Engineer: The target is a YfiR family protein from Marinilabiliaceae.

Target sequence: MKKPLITAFMIVLSLSLNGQEPMFKALFMFNFAKYIEWPNQDTEREFIIGVYGNDPIIEELNKLASSRKVNNKIIVVRHVSSPSEVPNANIIFLSGKASGNMKQLTSYFKGKPTLIITENTNYCARGAGINYVMQGGKLKFEIKKSNITSHGLNVDPKLISLGIEIN

Starting minibinder: SDEEELRRFREEFRRFRADFRAAIEKVLRGVREGDPRAAALAERLLEKAEEFMFHMLVTGKMSEEMKALLREIERLP

Co-folded model of the target and the binder:
């Protein structure tokens, strides 16, 4: 009990709004999983997050994964150089540095129960379900419901209302 | 304006951090004193901490659920 309380205390007190973007992205991603329903969740023991491209979010995702589960599943973080390295990803995040691979990524995961997350201008128009943006110095996310439901995922309207809805 | 929105968000974030810190300090005191009510509230606070932070970061406001939990914590001795 004391160690988890001290950890939560240190996390909250250490947070500033400057220089924390990768940690906030990782935190958002874990929360997206609470508002989205994957098919066959009851039969899977792992929740798989693929990161396409080298990105500071990898370290932050590993920190959260070491202390938490998502929907009672063990979180597995995979840094990959192609989509085929993580064929069963629940989430695939395309690093901005790897943005030129968007077509390969969307083609591979077409129709698969995978949430595609990006961080490049207008990538919801290119097939991302969720796209990180910075507005007014604050991390926000664009969300396109049809790009989520076309992958067989269900999204709680509460998540859509928290984001910038793209139609 | 973007500058005005960011200033309001920073003010609310500072308040959020202060309220969260005060809640942590109060439940920790109760746990050290062996109060089972404080232990139960500490567990609820830990379970929801990341969700409360997510709500704050996205909306710029403390969620109603967090406000309710803070009021329960305030009633500790």

Analyst: All structures and binding changes here are computational predictions, not observations.

Engineer: What do the binder swaps Leu46Asn and Met53Ala do?

Analyst: This mutant is expected to be a stronger binder than the start, and both swaps carry forward. On helix 2, Asn46 keeps leucine's contact with target Leu5 and adds Phe9. Ala53 only grazes target Leu15 and Leu27, where methionine packed. Less bulk may let the helices settle closer, but neither swap is tested alone.

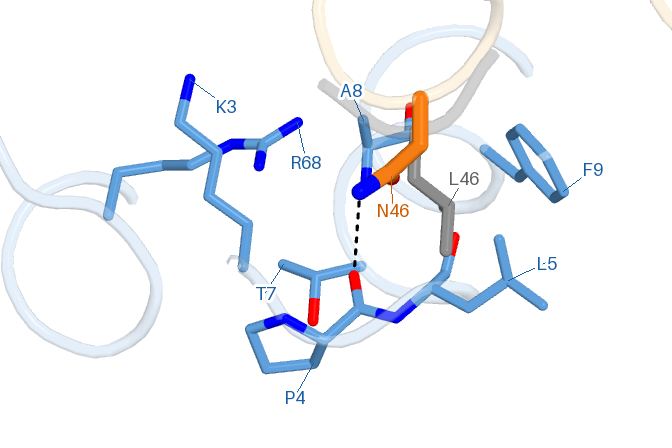
Leu46Asn near target Leu5 and Phe9, with the old side chain gray, the new orange and target residues blue. Here and below, any dashes link polar atoms that lie close in one sampled model; the text goes by what most predictions agree on, which may be fewer bonds.

Engineer: What about Phe9Tyr on helix 1?

Analyst: It is more likely to bind, by the model, and is kept. Both rings lie against target Leu17 and Lys138. The hydroxyl may suit the lysine's polar surroundings, though the unchanged contacts don't explain the gain.

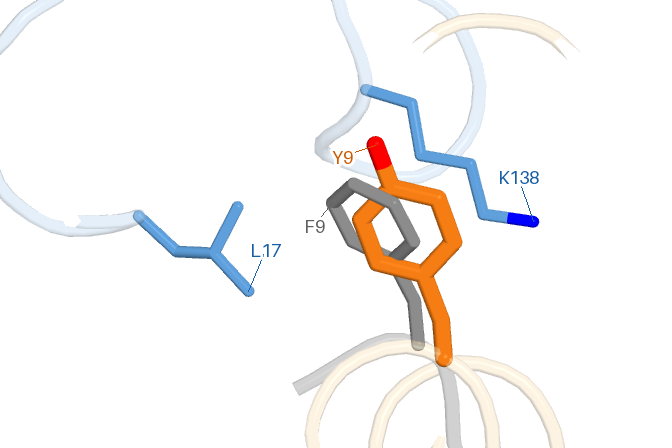
Phe9Tyr beside target Leu17 and Lys138.

Engineer: And Glu50Asp on helix 2?

Analyst: A stronger binder is expected, so Asp50 stays. Like glutamate, it touches target Leu27, makes a backbone hydrogen bond to Asn31 and forms a salt bridge with Arg68. A shorter acid may give up less freedom in making the same bridge.

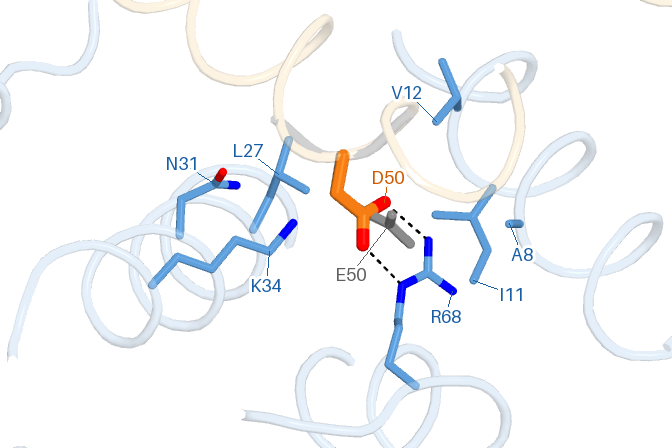
Glu50Asp near target Leu27, Asn31 and Arg68.

Engineer: How does Asn46Leu with Phe54Ser fare?

Analyst: By the model, it is far less likely to bind than the best design so far. Binder Phe54 sat among target Phe28, Phe32, Tyr35, Phe141, Leu159 and Leu162, and the mutant has no reliable placement. Small, polar serine probably cannot fill that hydrophobic pocket, though the swap at 46 may contribute.

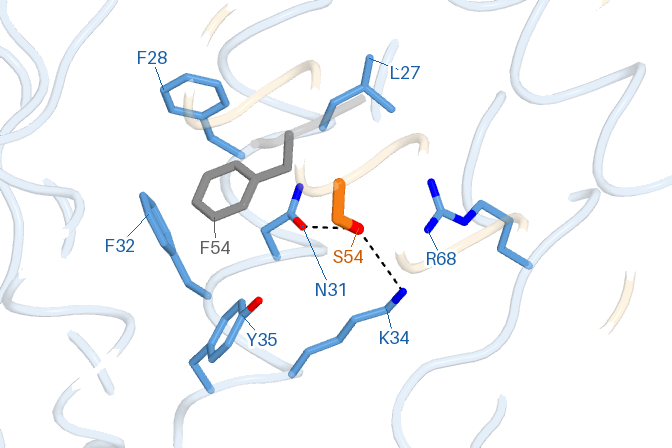
Phe54Ser with target Phe28, Phe32 and Tyr35.

Engineer: What about Ile24Met with Glu43Asp?

Analyst: Predicted binding is about the same, so neither is kept. Met24 touches target Phe9 and Leu13 as isoleucine did, plausibly serving the same hydrophobic role. The shorter Asp43 loses glutamate's contact with target Met1.

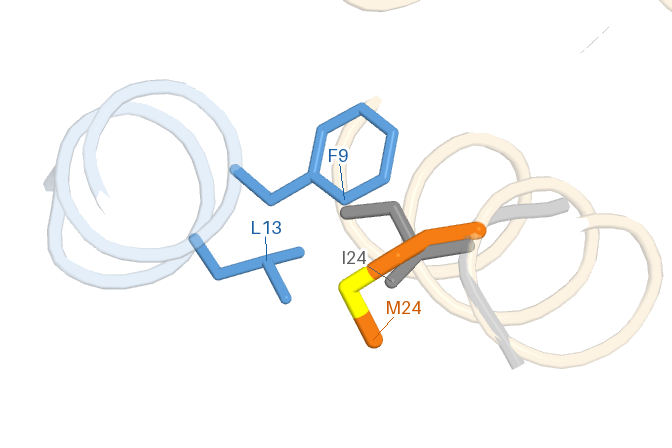
Ile24Met beside target Phe9 and Leu13.

Engineer: And Tyr9Leu with Leu45Gly?

Analyst: That is expected to be a much weaker binder. Position 9 lets go of target Leu17 and Lys138, position 45 loses target Phe9, and the binder shifts. Glycine may also destabilize helix 2, but the two effects can't be separated.

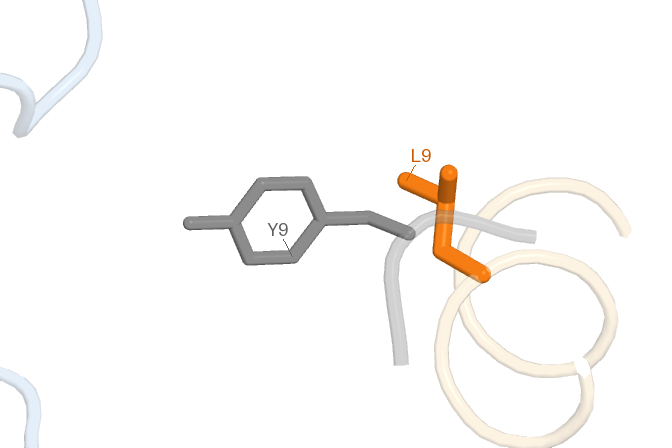
Tyr9Leu, with the old binder laid onto the new pose and no target residue close enough to draw.

Engineer: What happens with Ile24Glu and Ala42Leu?

Analyst: The model makes binding far less likely. Glu24 keeps target Phe9 but trades Leu13 for Leu5, while Leu42 presses on target Leu5, which alanine only brushed. A charge against this greasy helix is a plausible cost, as is crowding by the added leucine.

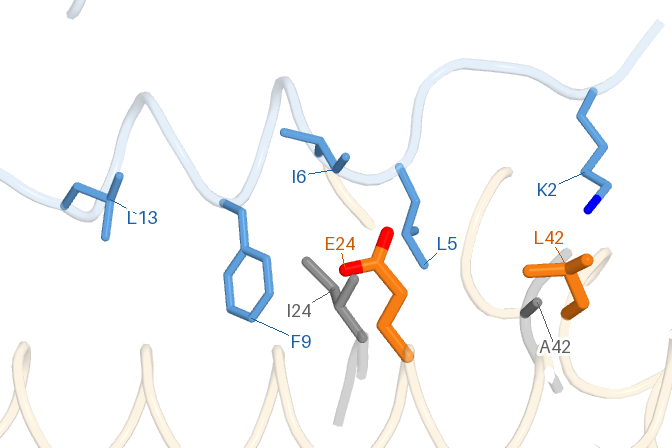
Ile24Glu and Ala42Leu near target Leu5, Phe9 and Leu13.

Engineer: How about Phe13Val with Phe54Tyr?

Analyst: A much weaker binder is expected. Val13 loses the ring's contacts with target Leu15, Ser16 and Leu17, and the binder moves. Tyr54 keeps target Phe28, Asn31 and Leu162 but loses Phe32, Tyr35, Phe141 and Leu159. The pocket may tolerate a hydroxyl poorly, though this pair doesn't isolate that.

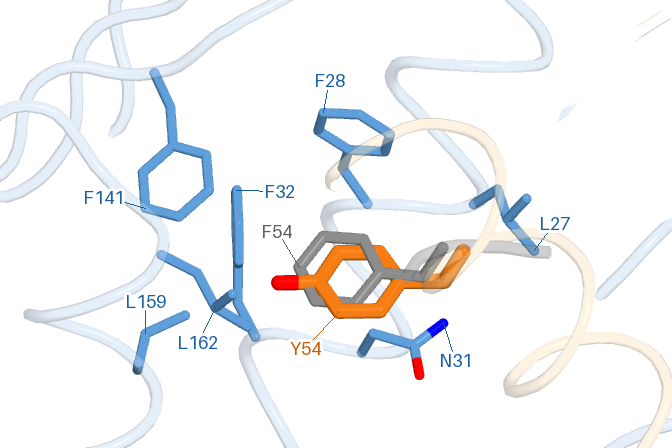
Phe54Tyr among target Phe28, Phe32, Phe141 and Leu162.

Engineer: And Glu5Trp with Phe20Leu?

Analyst: It is far less likely to bind, by the model. Trp5 leans on target Lys138, which glutamate scarcely reached. Phe20 spanned target Phe9, Val12 and Leu13, whereas leucine reaches only Val12. Lost ring coverage or the removal of an acid near the lysine could be responsible.

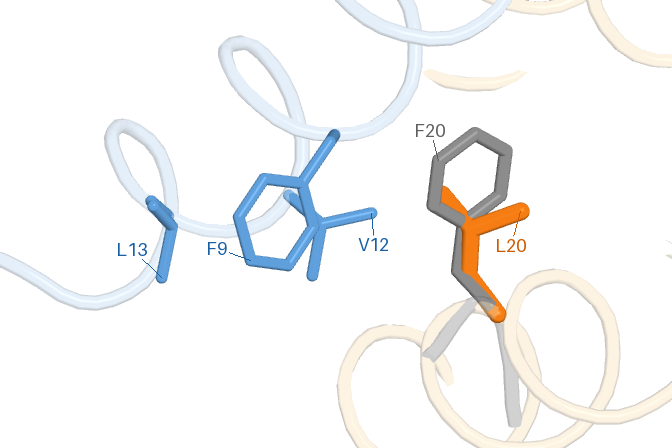
Phe20Leu beside target Phe9, Val12 and Leu13.

Engineer: What does Phe54Asn do alone?

Analyst: The mutant is expected to be a far weaker binder. With asparagine replacing the ring that filled the target's aromatic pocket, no convincing bound arrangement emerges. This isolates position 54 and suggests that a small amide cannot replace its hydrophobic bulk.

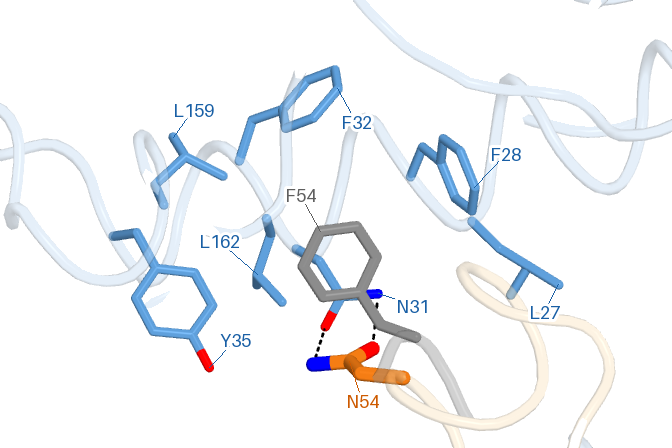
Phe54Asn with target Phe28, Phe32, Tyr35 and Leu162.

Engineer: And Leu28Ile on helix 1?

Analyst: It is about as likely to bind, by the model, and Leu28 stays. Isoleucine loses leucine's contact with target Phe9, which suggests that contact contributes little.

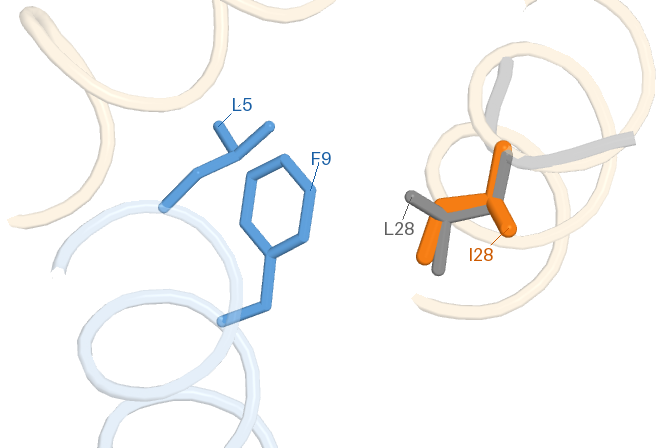
Leu28Ile near target Leu5 and Phe9.

Engineer: What about Leu6Thr with Phe13Val?

Analyst: Expected binding is essentially unchanged, and neither carries forward. Thr6 hydrogen bonds to the backbone of target Gly136, which leucine only skimmed. Val13 gives up most of the ring's packing, but the binder shifts and its Phe16 and Arg17 reach target Leu15, perhaps compensating.

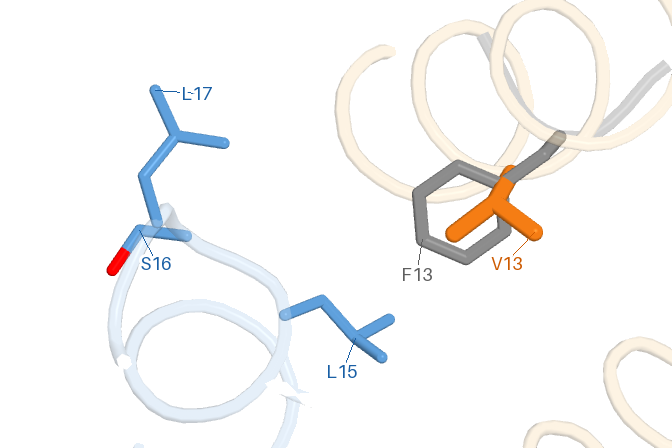
Phe13Val beside target Leu15, Ser16 and Leu17.

Engineer: And Phe13Val with Ala49Met?

Analyst: This is expected to be a stronger binder, and it becomes the best design so far. Alanine hardly reached target Val12, whereas Met49 rests on both Ala8 and Val12. Val13 again sheds contacts, while binder Phe16 moves onto target Leu15 and Arg17 switches its backbone partner from target Leu15 to Val12. Methionine plausibly fills a hydrophobic gap, but it is never tested alone.

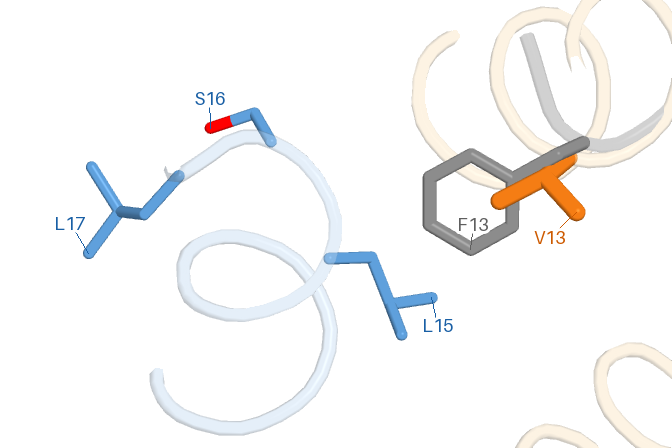
Phe13Val near target Leu15, Ser16 and Leu17.

Engineer: From that design, what does Asn46Glu do?

Analyst: Binding becomes less likely, by the model. Asn46 now packs against target Pro4 and hydrogen bonds to its backbone, whereas glutamate merely grazes Leu5. A carboxylate cannot donate that bond, which may explain the loss.

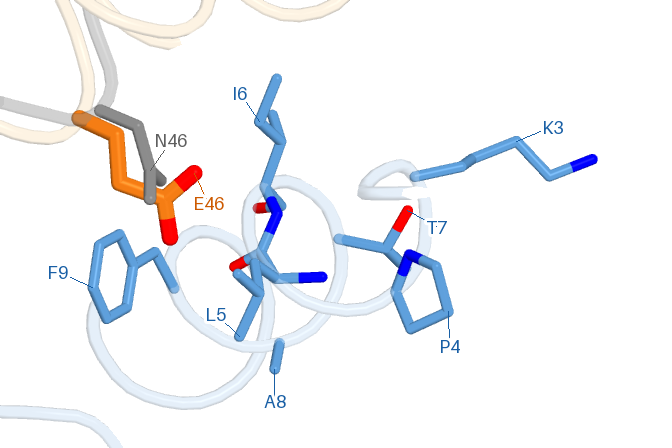
Asn46Glu near target Pro4 and Leu5.

Engineer: And Asn46His?

Analyst: It is expected to be a weaker binder, so Asn46 stays. Histidine still touches target Pro4 but lacks the hydrogen bond, perhaps because its ring cannot place a donor where the amide does.

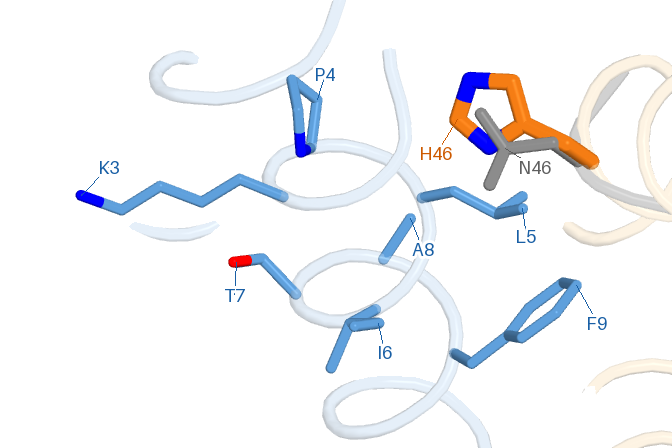
Asn46His near target Pro4 and Leu5.

Engineer: How does Ile24Val fare?

Analyst: The model rates it less likely to bind. Isoleucine covers target Ala8, Phe9 and Val12, while valine keeps only Phe9. Being one carbon smaller probably loosens the fit against this helix.

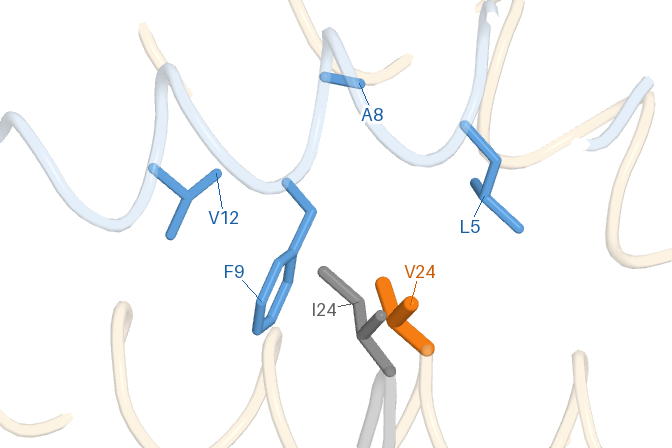
Ile24Val beside target Ala8, Phe9 and Val12.

Engineer: What about Arg17Lys on helix 1?

Analyst: A weaker binder is expected. Arginine hydrogen bonds to target Ser16 and the Val12 backbone and lies against Leu15. Lysine retains only packing with Val12. The charge is the same, so arginine's reach and multiple donors seem to matter.

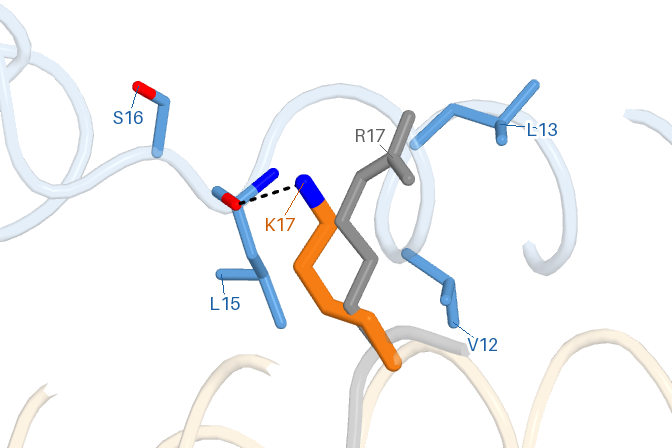
Arg17Lys near target Val12, Leu15 and Ser16.

Engineer: And Phe16Trp next to it?

Analyst: That mutant is less likely to bind, by the model. Either ring contacts target Leu15, while binder Ile24 loses target Ala8 and other contacts appear elsewhere. These changes don't clearly explain the decline.

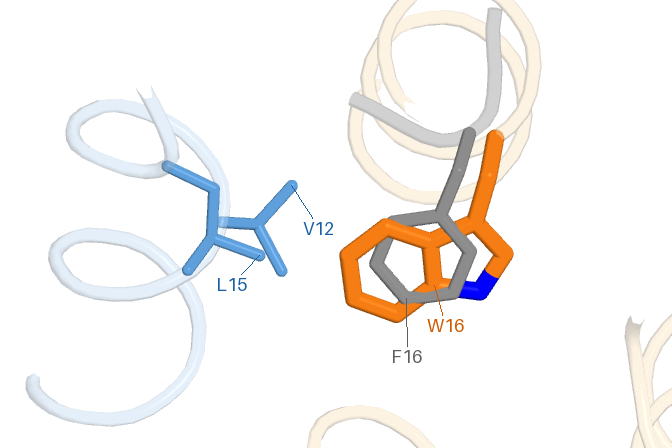
Phe16Trp beside target Val12 and Leu15.

Engineer: Which design is best overall?

Analyst: The one carrying Phe9Tyr, Phe13Val, Leu46Asn, Ala49Met, Glu50Asp and Met53Ala, which is expected to be a far stronger binder than the start.

Final sequence: SDEEELRRYREEVRRFRADFRAAIEKVLRGVREGDPRAAALAERLNEKMDEFAFHMLVTGKMSEEMKALLREIERLP

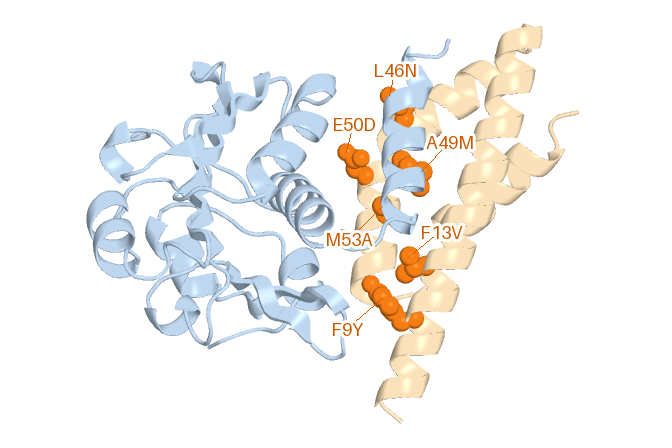
The final complex, with the target pale blue, the binder pale orange and side chains that differ from the start as orange spheres.

Engineer: What does this target want from a binder?

Analyst: The predictions favor phenylalanine at binder position 54, in the pocket formed by target Phe28, Phe32, Phe141 and Leu162. Along the target's hydrophobic N-terminal helix, they favor nonpolar side chains of the right size: Phe16, isoleucine at 24 (methionine seems tolerated) and probably Met49.

The preferred polar residues are specific: Arg17 to bond with target Val12 and Ser16, Asn46 for the backbone of target Pro4, and the short acid Asp50 opposite target Arg68. Tyr9 is favored beside target Lys138.

They argue against small polar residues at 54, glutamate or histidine at 46, and even the conservative Arg17Lys, Ile24Val and Phe16Trp. On evidence from paired swaps only, they also discourage tyrosine at 54, an acid at 24, glycine at 45 and leucine at 9 or 20.